The target is a bacterial DUF2251 domain-containing protein: MTILVTLQAQLIVGEAQVIKSLAPEGMLAAVFEDDGRTGYFYALDESVEGNPILDAVHIYNVEDISDAHIPSDVKIGWSEDSQKCVLLINGYPHAAFDFVGKNGYCRSGYPPPINKVWSVSGHEWSDSVDDFFR

The starting design is a 71-residue minibinder: QLSPSAERFLQYLIGNVGLESEEDIRLVREAFELLAAGDPAARELYETMSDDAKIVVDHFIRYLKHSGEIQ

This is the structural model for those sequences.
């Protein structure tokens, strides 16, 4: 499955930053945010009135990153059909959203499931997620 | 006041639980204003909430601890 990199930026972990990527087609979007303490990745539907946020997954706690002062390469990529996206940091997939399956994935598995619609079984990464983008 | 990032996560929680009552949303926000002020009335307000509002509060407290914003 081909990935279209729609956003590329440098990230200094712990420096506040909001990075938004729009899907190639439609009104779906993904947002990475480092707020100075944590990194989070959000799935959005921009066509929704009011609250566009569909899902959230944890990426890192800044205090846990030993090389925080060294810039990282961050990319957000989308499948050609705009159904899936991935967050890459230094080429490594840290998170993904499947907008058709309504599930988010991250390496920490946080947050736990609370929901009746998205990520009802939680956010744990599995080898099947690696196949989204191969 | 909540930081933009905390506000974003709170919006995620409100949407995921399906909390639609404007009164419930107001009570949730008031409870966190009281908590930030160190005001014990936050606990009393929590006890008056609907089950869904309590779920939002419980998960948001876990977020705040997980992110290091509170202990």
């Amino acid at each position: 499955m081909t990935i279209l990199v729609t956003l590329q930026a440098q990230l200094i972990v712990g420096e506040a930053q909001v990075i938004k990527s729009l899907a190639p087609e439609g009104m779906l979007a993904a947002v990475f945010e480092d707020d100075g303490r944590t990194g989070y990745f959000y799935a959005l539907d921009e066509s929704v009135e009011g609250n566009p946020i569909l899902d959230a997954v944890h990426i890192y706690n800044v205090e846990d990153i030993s090389d925080a002062h060294i810039p990282s390469d961050v990319k957000i990529g989308w499948s050609e059909d705009s159904q899936k996206c991935v967050l890459l940091i230094n080429g490594y997939p840290h998170a993904a959203f499947d907008f058709v399956g309504k599930n988010g994935y991250c390496r920490s598995g946080y947050p736990p499931p609370i929901n009746k619609v998205w990520s009802v079984s939680g956010h744990e990464w599995s080898d099947s997620v690696d196949d989204f983008f191969r | 006041q909540l930081s933009p990032s905390a506000e974003r996560f709170l919006q995620y929680l409100i949407g995921n639980v399906g909390l639609e009552s404007e009164e419930d949303i107001r009570l949730v926000r008031e409870a966190f204003e009281l908590l930030a002020a160190g005001d014990p009335a936050a606990r009393e307000l929590y006890e008056t909430m609907s089950d869904d509002a309590k779920i939002v509060v419980d998960h948001f407290i876990r977020y705040l601890k997980h992110s290091g914003e509170i202990q």

The site spans several target strands and their neighbouring loops. Target Tyr40, Tyr42, Ala56, Tyr110, Pro111 and Ile114 provide aromatic and nonpolar surface, while Glu33, Asp35 and Arg37 supply charges. The binder meets the site mainly through helices 1 and 4. All structures are computed, and each outcome describes a predicted shift in binding, with no measurement behind it. Every round starts from the best design so far and is compared with it.

Round 1 introduces S5A+R62E, which strongly outperforms the starting design in silico. Binder Ala5 still rests against target Asp35, without the hydrogen bond that serine makes, and position 62 stays at the fringe near target Tyr110. Elsewhere, binder His66 gains a backbone hydrogen bond to target Asn61, and binder Glu69 no longer sits near the like charge of target Asp35. Alanine's helix preference or reduced repulsion may contribute, but neither swap is isolated. Both are carried forward.

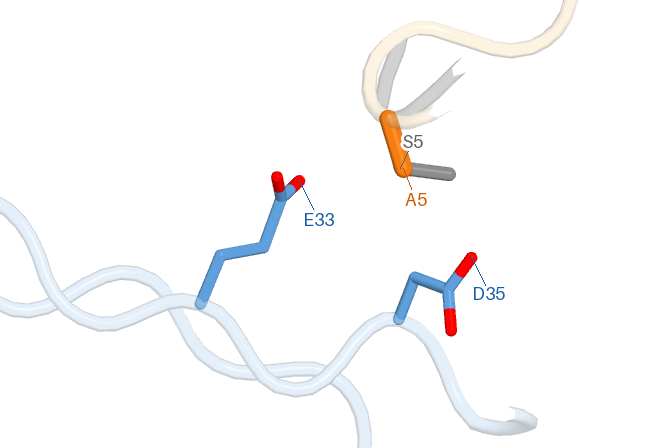
S5A beside target Glu33 and Asp35, with the old side chain in gray, the new one in orange and target residues in blue. Dashes in these pictures mark polar contacts in a single prediction; a bond that most other predictions lack is treated as absent in the text.

In round 2, R8L+H66E is predicted to be severely damaging. Binder Leu8 retains contact with target Tyr42 and Ile53 but cannot replace arginine's salt bridge to target Glu33. Binder Glu66 loses histidine's packing against target His58 and Tyr110, along with the bond to Asn61. Either loss could matter, and the pair is dropped.

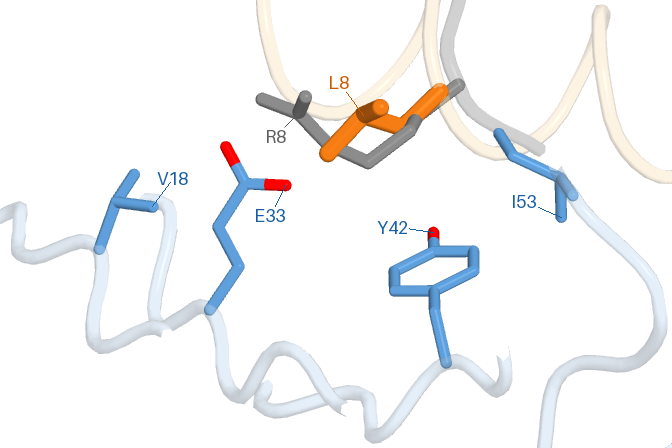
R8L with target Val18, Glu33, Tyr42 and Ile53.

Round 3 combines F9L+N16V+D52E+H59F and is far inferior by the score. Before the swaps, binder Phe9 lies against target Tyr40, Ala56 and Pro111, and binder Asn16 bonds to the backbone of target Leu54 and Trp118. Binder Asp52 pairs with target Lys116, and binder His59 touches target Ile114. The variant cannot be placed reliably on the target, so there are no new contacts to explain the result. It is discarded.

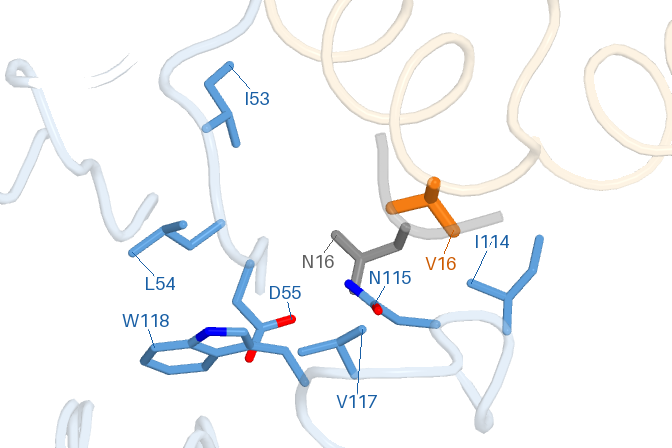
N16V among target Leu54, Ile114, Asn115 and Trp118.

The swap in round 4, S67R, is predicted to be advantageous. Near the end of binder helix 4, serine only grazes target Arg37 and Thr38. Arginine packs against both, hydrogen-bonds to Thr38 and forms a salt bridge with target Asp35. The contacts made by this longer, positive side chain appear to outweigh its proximity to the like charge of target Arg37. Arg67 joins the best design so far.

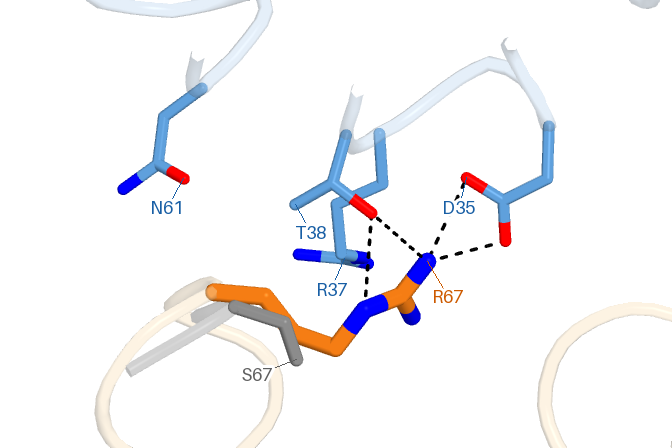
S67R with target Asp35, Arg37, Thr38 and Asn61.

Round 5 tests V17I+R43K+D58E+Y63F, which underperforms in silico and is not kept. Binder position 17 trades a backbone hydrogen bond to target Lys116 for packing against target Ile114. Binder Phe63 preserves tyrosine's contact with target Tyr40 and its backbone bond to Tyr110, while binder positions 43 and 58 have no consistent target partner before or after. The contacts offer no clear cause.

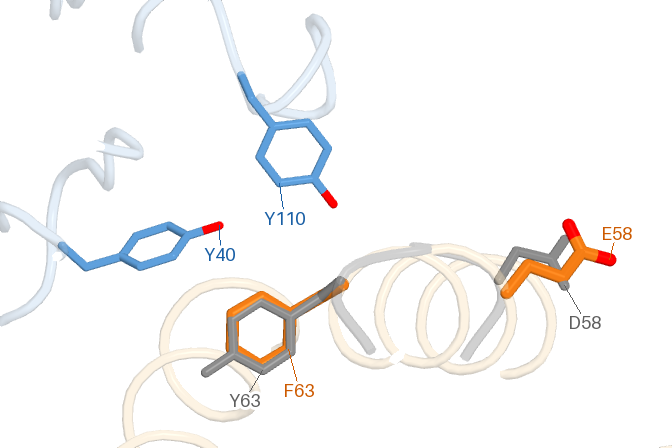
Y63F and D58E, shown with target Tyr40 and Tyr110.

F9D, in round 6, is predicted to be highly damaging. The ring of binder Phe9 lies against target Tyr40 and Pro111, and with aspartate there the model finds no dependable binding arrangement. A likely reason is the cost of removing water from a charged carboxylate against a largely nonpolar surface. The swap is rejected.

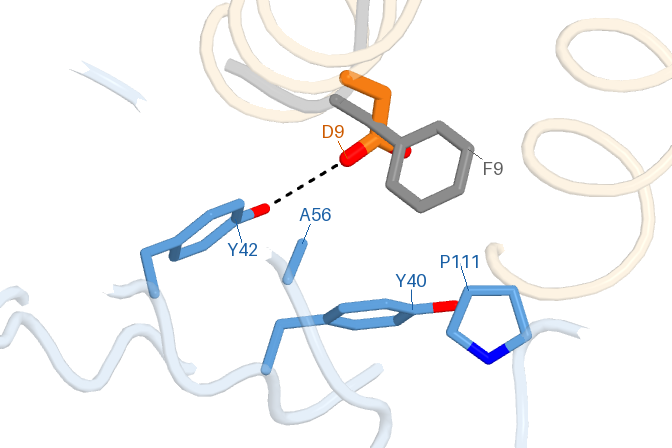
F9D with target Tyr40, Tyr42, Ala56 and Pro111.

Round 7 makes the swap N16Q, which is predicted to be tolerated, with essentially no change. Both amides at this helix 1 position touch target Ile114, and the longer glutamine adds a hydrogen bond to the backbone of target Leu54. That bond brings no evident benefit, perhaps because it replaces one to water. The binder keeps Asn16 in this round.

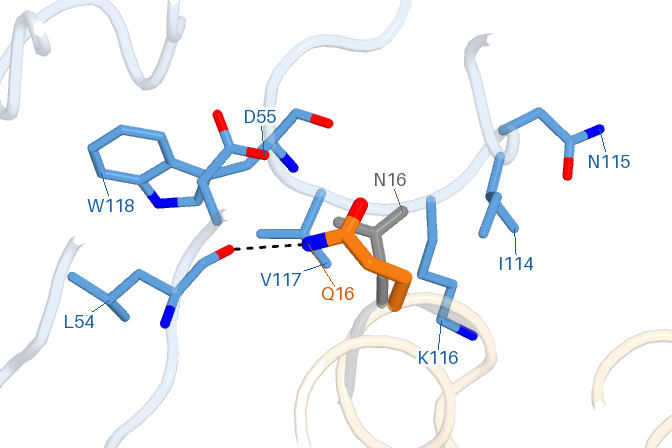
N16Q near target Leu54, Asp55, Ile114 and Trp118.

In round 8, V17G+T48S+Y63F+H66Q underperforms by a wide margin in silico. Binder Gly17 loses the backbone bond to target Lys116, and binder Phe63 loses the one to target Tyr110. Binder Gln66 stays against target His58 and Tyr110 but exchanges the backbone bond to Asn61 for a hydrogen bond to Tyr40. Binder position 48 makes no lasting target contact. Glycine may also loosen helix 1, although the effects cannot be separated here. None of the swaps is retained.

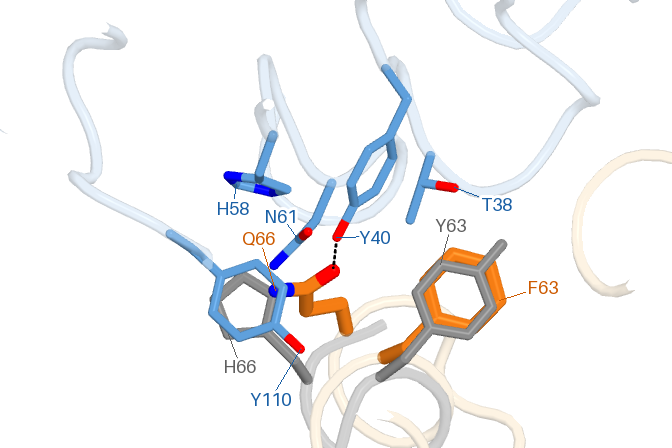
H66Q and Y63F with target Tyr40, His58, Asn61 and Tyr110.

Round 9 pairs N16Q+I55A and is level with the best design so far by the score. Binder Gln16 adds hydrogen bonds to target Asn115 and the Leu54 backbone, while shortening binder Ile55 removes only a marginal contact with target Ile114. Extra bonds at position 16 again come without a net gain, and the pair is set aside.

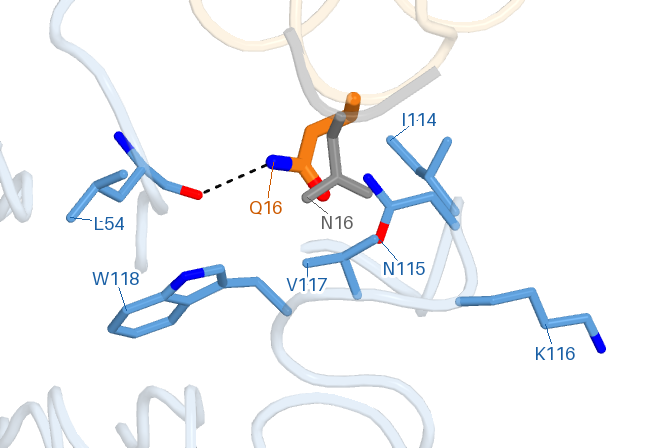
N16Q alongside target Leu54, Ile114 and Asn115.

Round 10 applies R8M+F9W+Y12A+G15L, a set that is greatly inferior by the score. These helix 1 swaps remove the charge that pairs with target Glu33 and the binder Tyr12 ring that covers target Asp55, Ala56, Pro111 and Ile114. They also add bulk at binder positions 9 and 15. Lost contacts and crowding are both plausible causes, but no trustworthy complex emerges to distinguish them. The set is dropped.

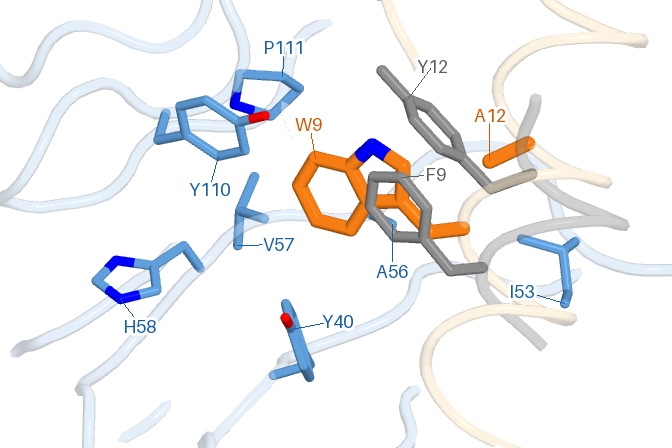
F9W and Y12A with target Tyr40, Ile53, Ala56, Tyr110 and Pro111.

Round 11 applies F9Q+L10M+L13A+N16Q, a set that is superior by the score. Binder Gln9 replaces ring packing against target Tyr40 and Pro111 with a hydrogen bond to target Tyr42, so an aromatic residue is not essential here. Unlike aspartate, glutamine offers polarity without charge, which may suit this surface better. Binder Gln16 bonds to the backbone of target Leu54 and Trp118 and gains a backbone bond to Asn115. Binder Met10 has no regular target contact and Ala13 only brushes target Ile114, like the leucines they replace. No single swap can take the credit, and all four are carried forward.

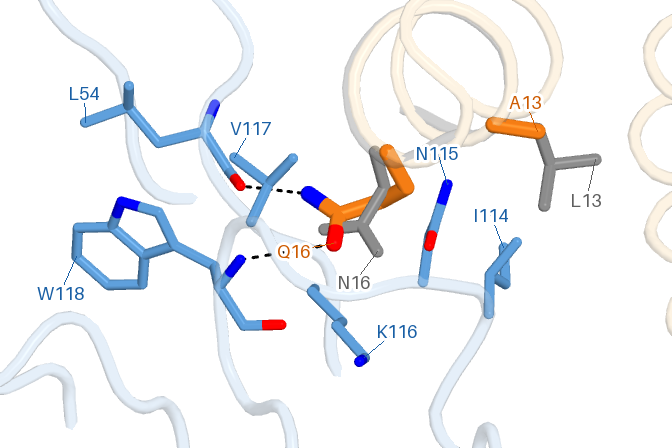
N16Q and L13A with target Leu54, Ile114, Asn115 and Trp118.

In round 12, A5S+Q16N+Y63R+R67S is predicted to be very damaging. Binder Ser67 gives up the salt bridge to target Asp35 and the hydrogen bond to Thr38. Binder Ser5 and Arg63 both gain polar contacts with target Asp35, and Arg63 still lies against target Tyr40, while binder Asn16 loses the bond to target Trp118. Given round 4, removing Arg67 probably accounts for part of the decline, and losing the ring at binder position 63 may add to it. The variant is discarded.

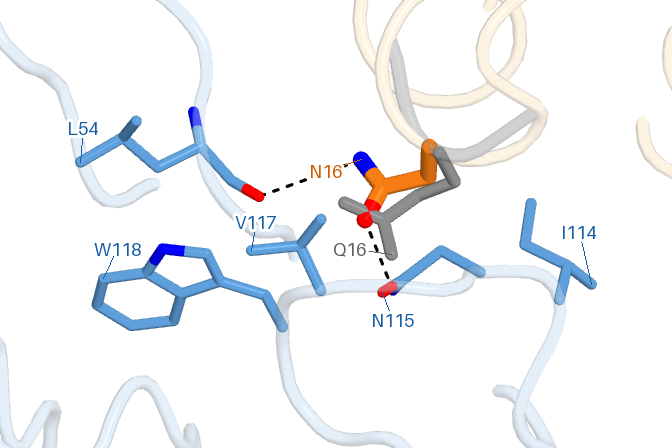
Q16N with target Leu54, Ile114, Asn115, Val117 and Trp118.

Round 13 introduces E69D, which performs about equally in silico. In the binder's terminal loop, glutamate rests against target Arg37, whereas aspartate forms a salt bridge with it. Neighbouring binder Gly68 loses its backbone bond to the same arginine, so the changes may cancel. Glu69 stays.

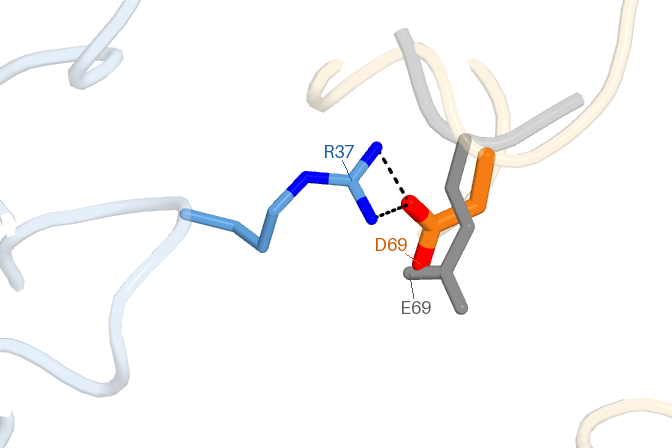
E69D next to target Arg37.

I55T+E62A, in round 14, is predicted to be tolerated without gain. Binder position 55 remains in glancing contact with target Ile114. Binder Ala62 keeps the hydrogen bond to target Tyr110, which runs through the backbone and needs no glutamate. Neither original side chain seems important to the interface, and the best design so far is unchanged.

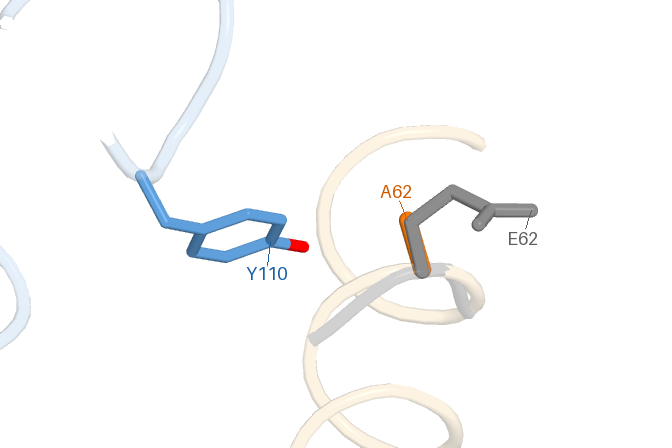
E62A next to target Tyr110.

Round 15 tests Q16N, which is neutral by the score. Binder Asn16 still touches target Ile114 and bonds to the Leu54 backbone, although the bonds to target Trp118 and Asn115 disappear. Together with round 7, this suggests that the gain in round 11 and the loss in round 12 arise mainly from other swaps. Gln16 is retained.

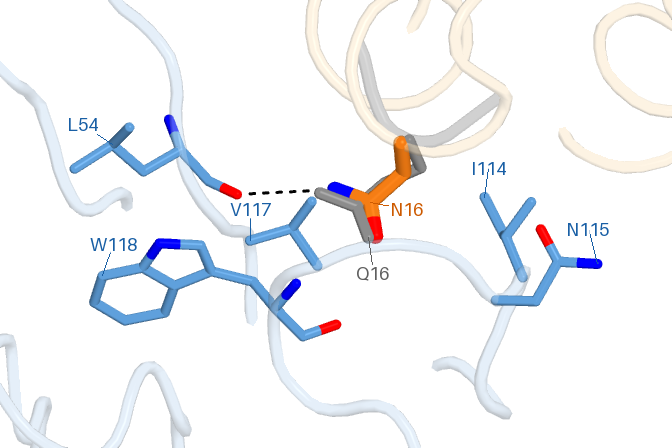
Q16N among target Leu54, Ile114, Asn115 and Trp118.

In round 16, Q11N+G15N roughly matches the best design so far in silico. The shorter binder Asn11 loses a side-chain hydrogen bond to target Asn51, while binder Asn15 adds bonds to that residue and to the backbone of target Ile53. Richer polar contact with this target loop yields no apparent advantage, and the pair is not adopted.

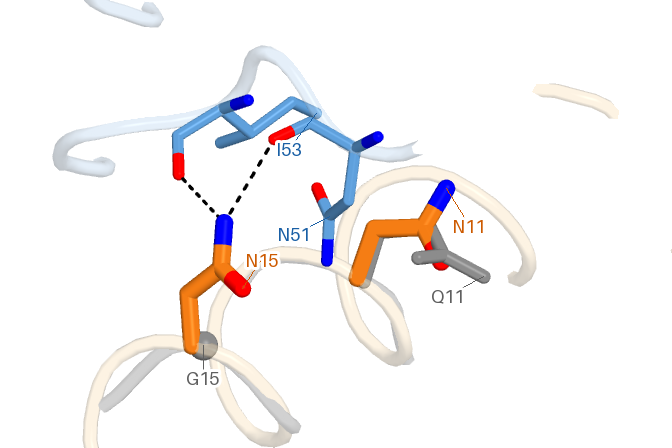
Q11N and G15N with target Asn51 and Ile53.

Round 17 makes the swap H66Q, which underperforms in silico. Binder Gln66 keeps contact with target Tyr110 and bonds to Tyr40, but loses the packing against target His58 and the backbone bond to Asn61. Nearby, binder Glu62 and Arg67 lose their hydrogen bonds to target Tyr110 and Thr38, respectively. The flat histidine ring may help seat this end of helix 4, consistent with the declines in rounds 2 and 8. His66 stays.

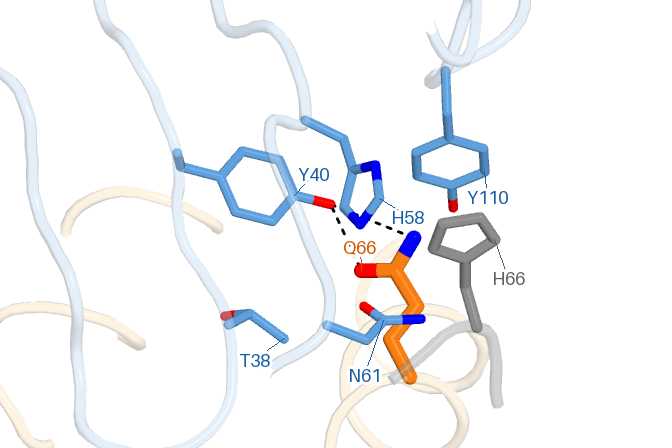
H66Q with target Thr38, Tyr40, His58, Asn61 and Tyr110.

The best design overall comes from round 11 and carries S5A+F9Q+L10M+L13A+N16Q+R62E+S67R. It is far superior to the start by the score, and its interface is modelled with confidence.

Its sequence is: QLSPAAERQMQYAIGQVGLESEEDIRLVREAFELLAAGDPAARELYETMSDDAKIVVDHFIEYLKHRGEIQ

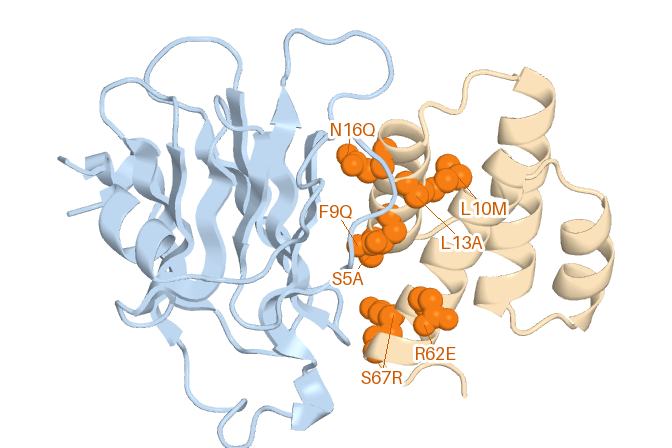
The final complex, with the target in pale blue, the binder in pale orange and side chains that differ from the start as orange spheres.

Against this target, the predictions favor a binder that engages through both helices 1 and 4. The clearest evidence, from single swaps, concerns helix 4. Binder position 67 benefits from a long, positive arginine that reaches target Asp35 and Thr38, and position 66 does best with histidine against target His58 and Tyr110. Binder Tyr63 covers target Tyr40, and every variant replacing it fares worse, although always alongside other swaps.

On helix 1, the favored design places Ala5 against target Asp35, Arg8 in a salt bridge with target Glu33, and the Tyr12 ring across target Asp55, Ala56, Pro111 and Ile114. It also keeps Val17. Support for these choices comes only from combined swaps. Binder position 9 accommodates phenylalanine or, together with Met10 and Ala13, an uncharged glutamine that bonds to target Tyr42. Either asparagine or glutamine serves at binder position 16, and positions 11, 15, 55, 62 and 69 show some latitude.

The predictions argue against aspartate at binder position 9, against replacing His66 or Arg67, and, less directly, against removing the Arg8 charge or the Tyr12 ring. Additional hydrogen bonds around target Asn51 and Asn115 do not by themselves improve predicted binding.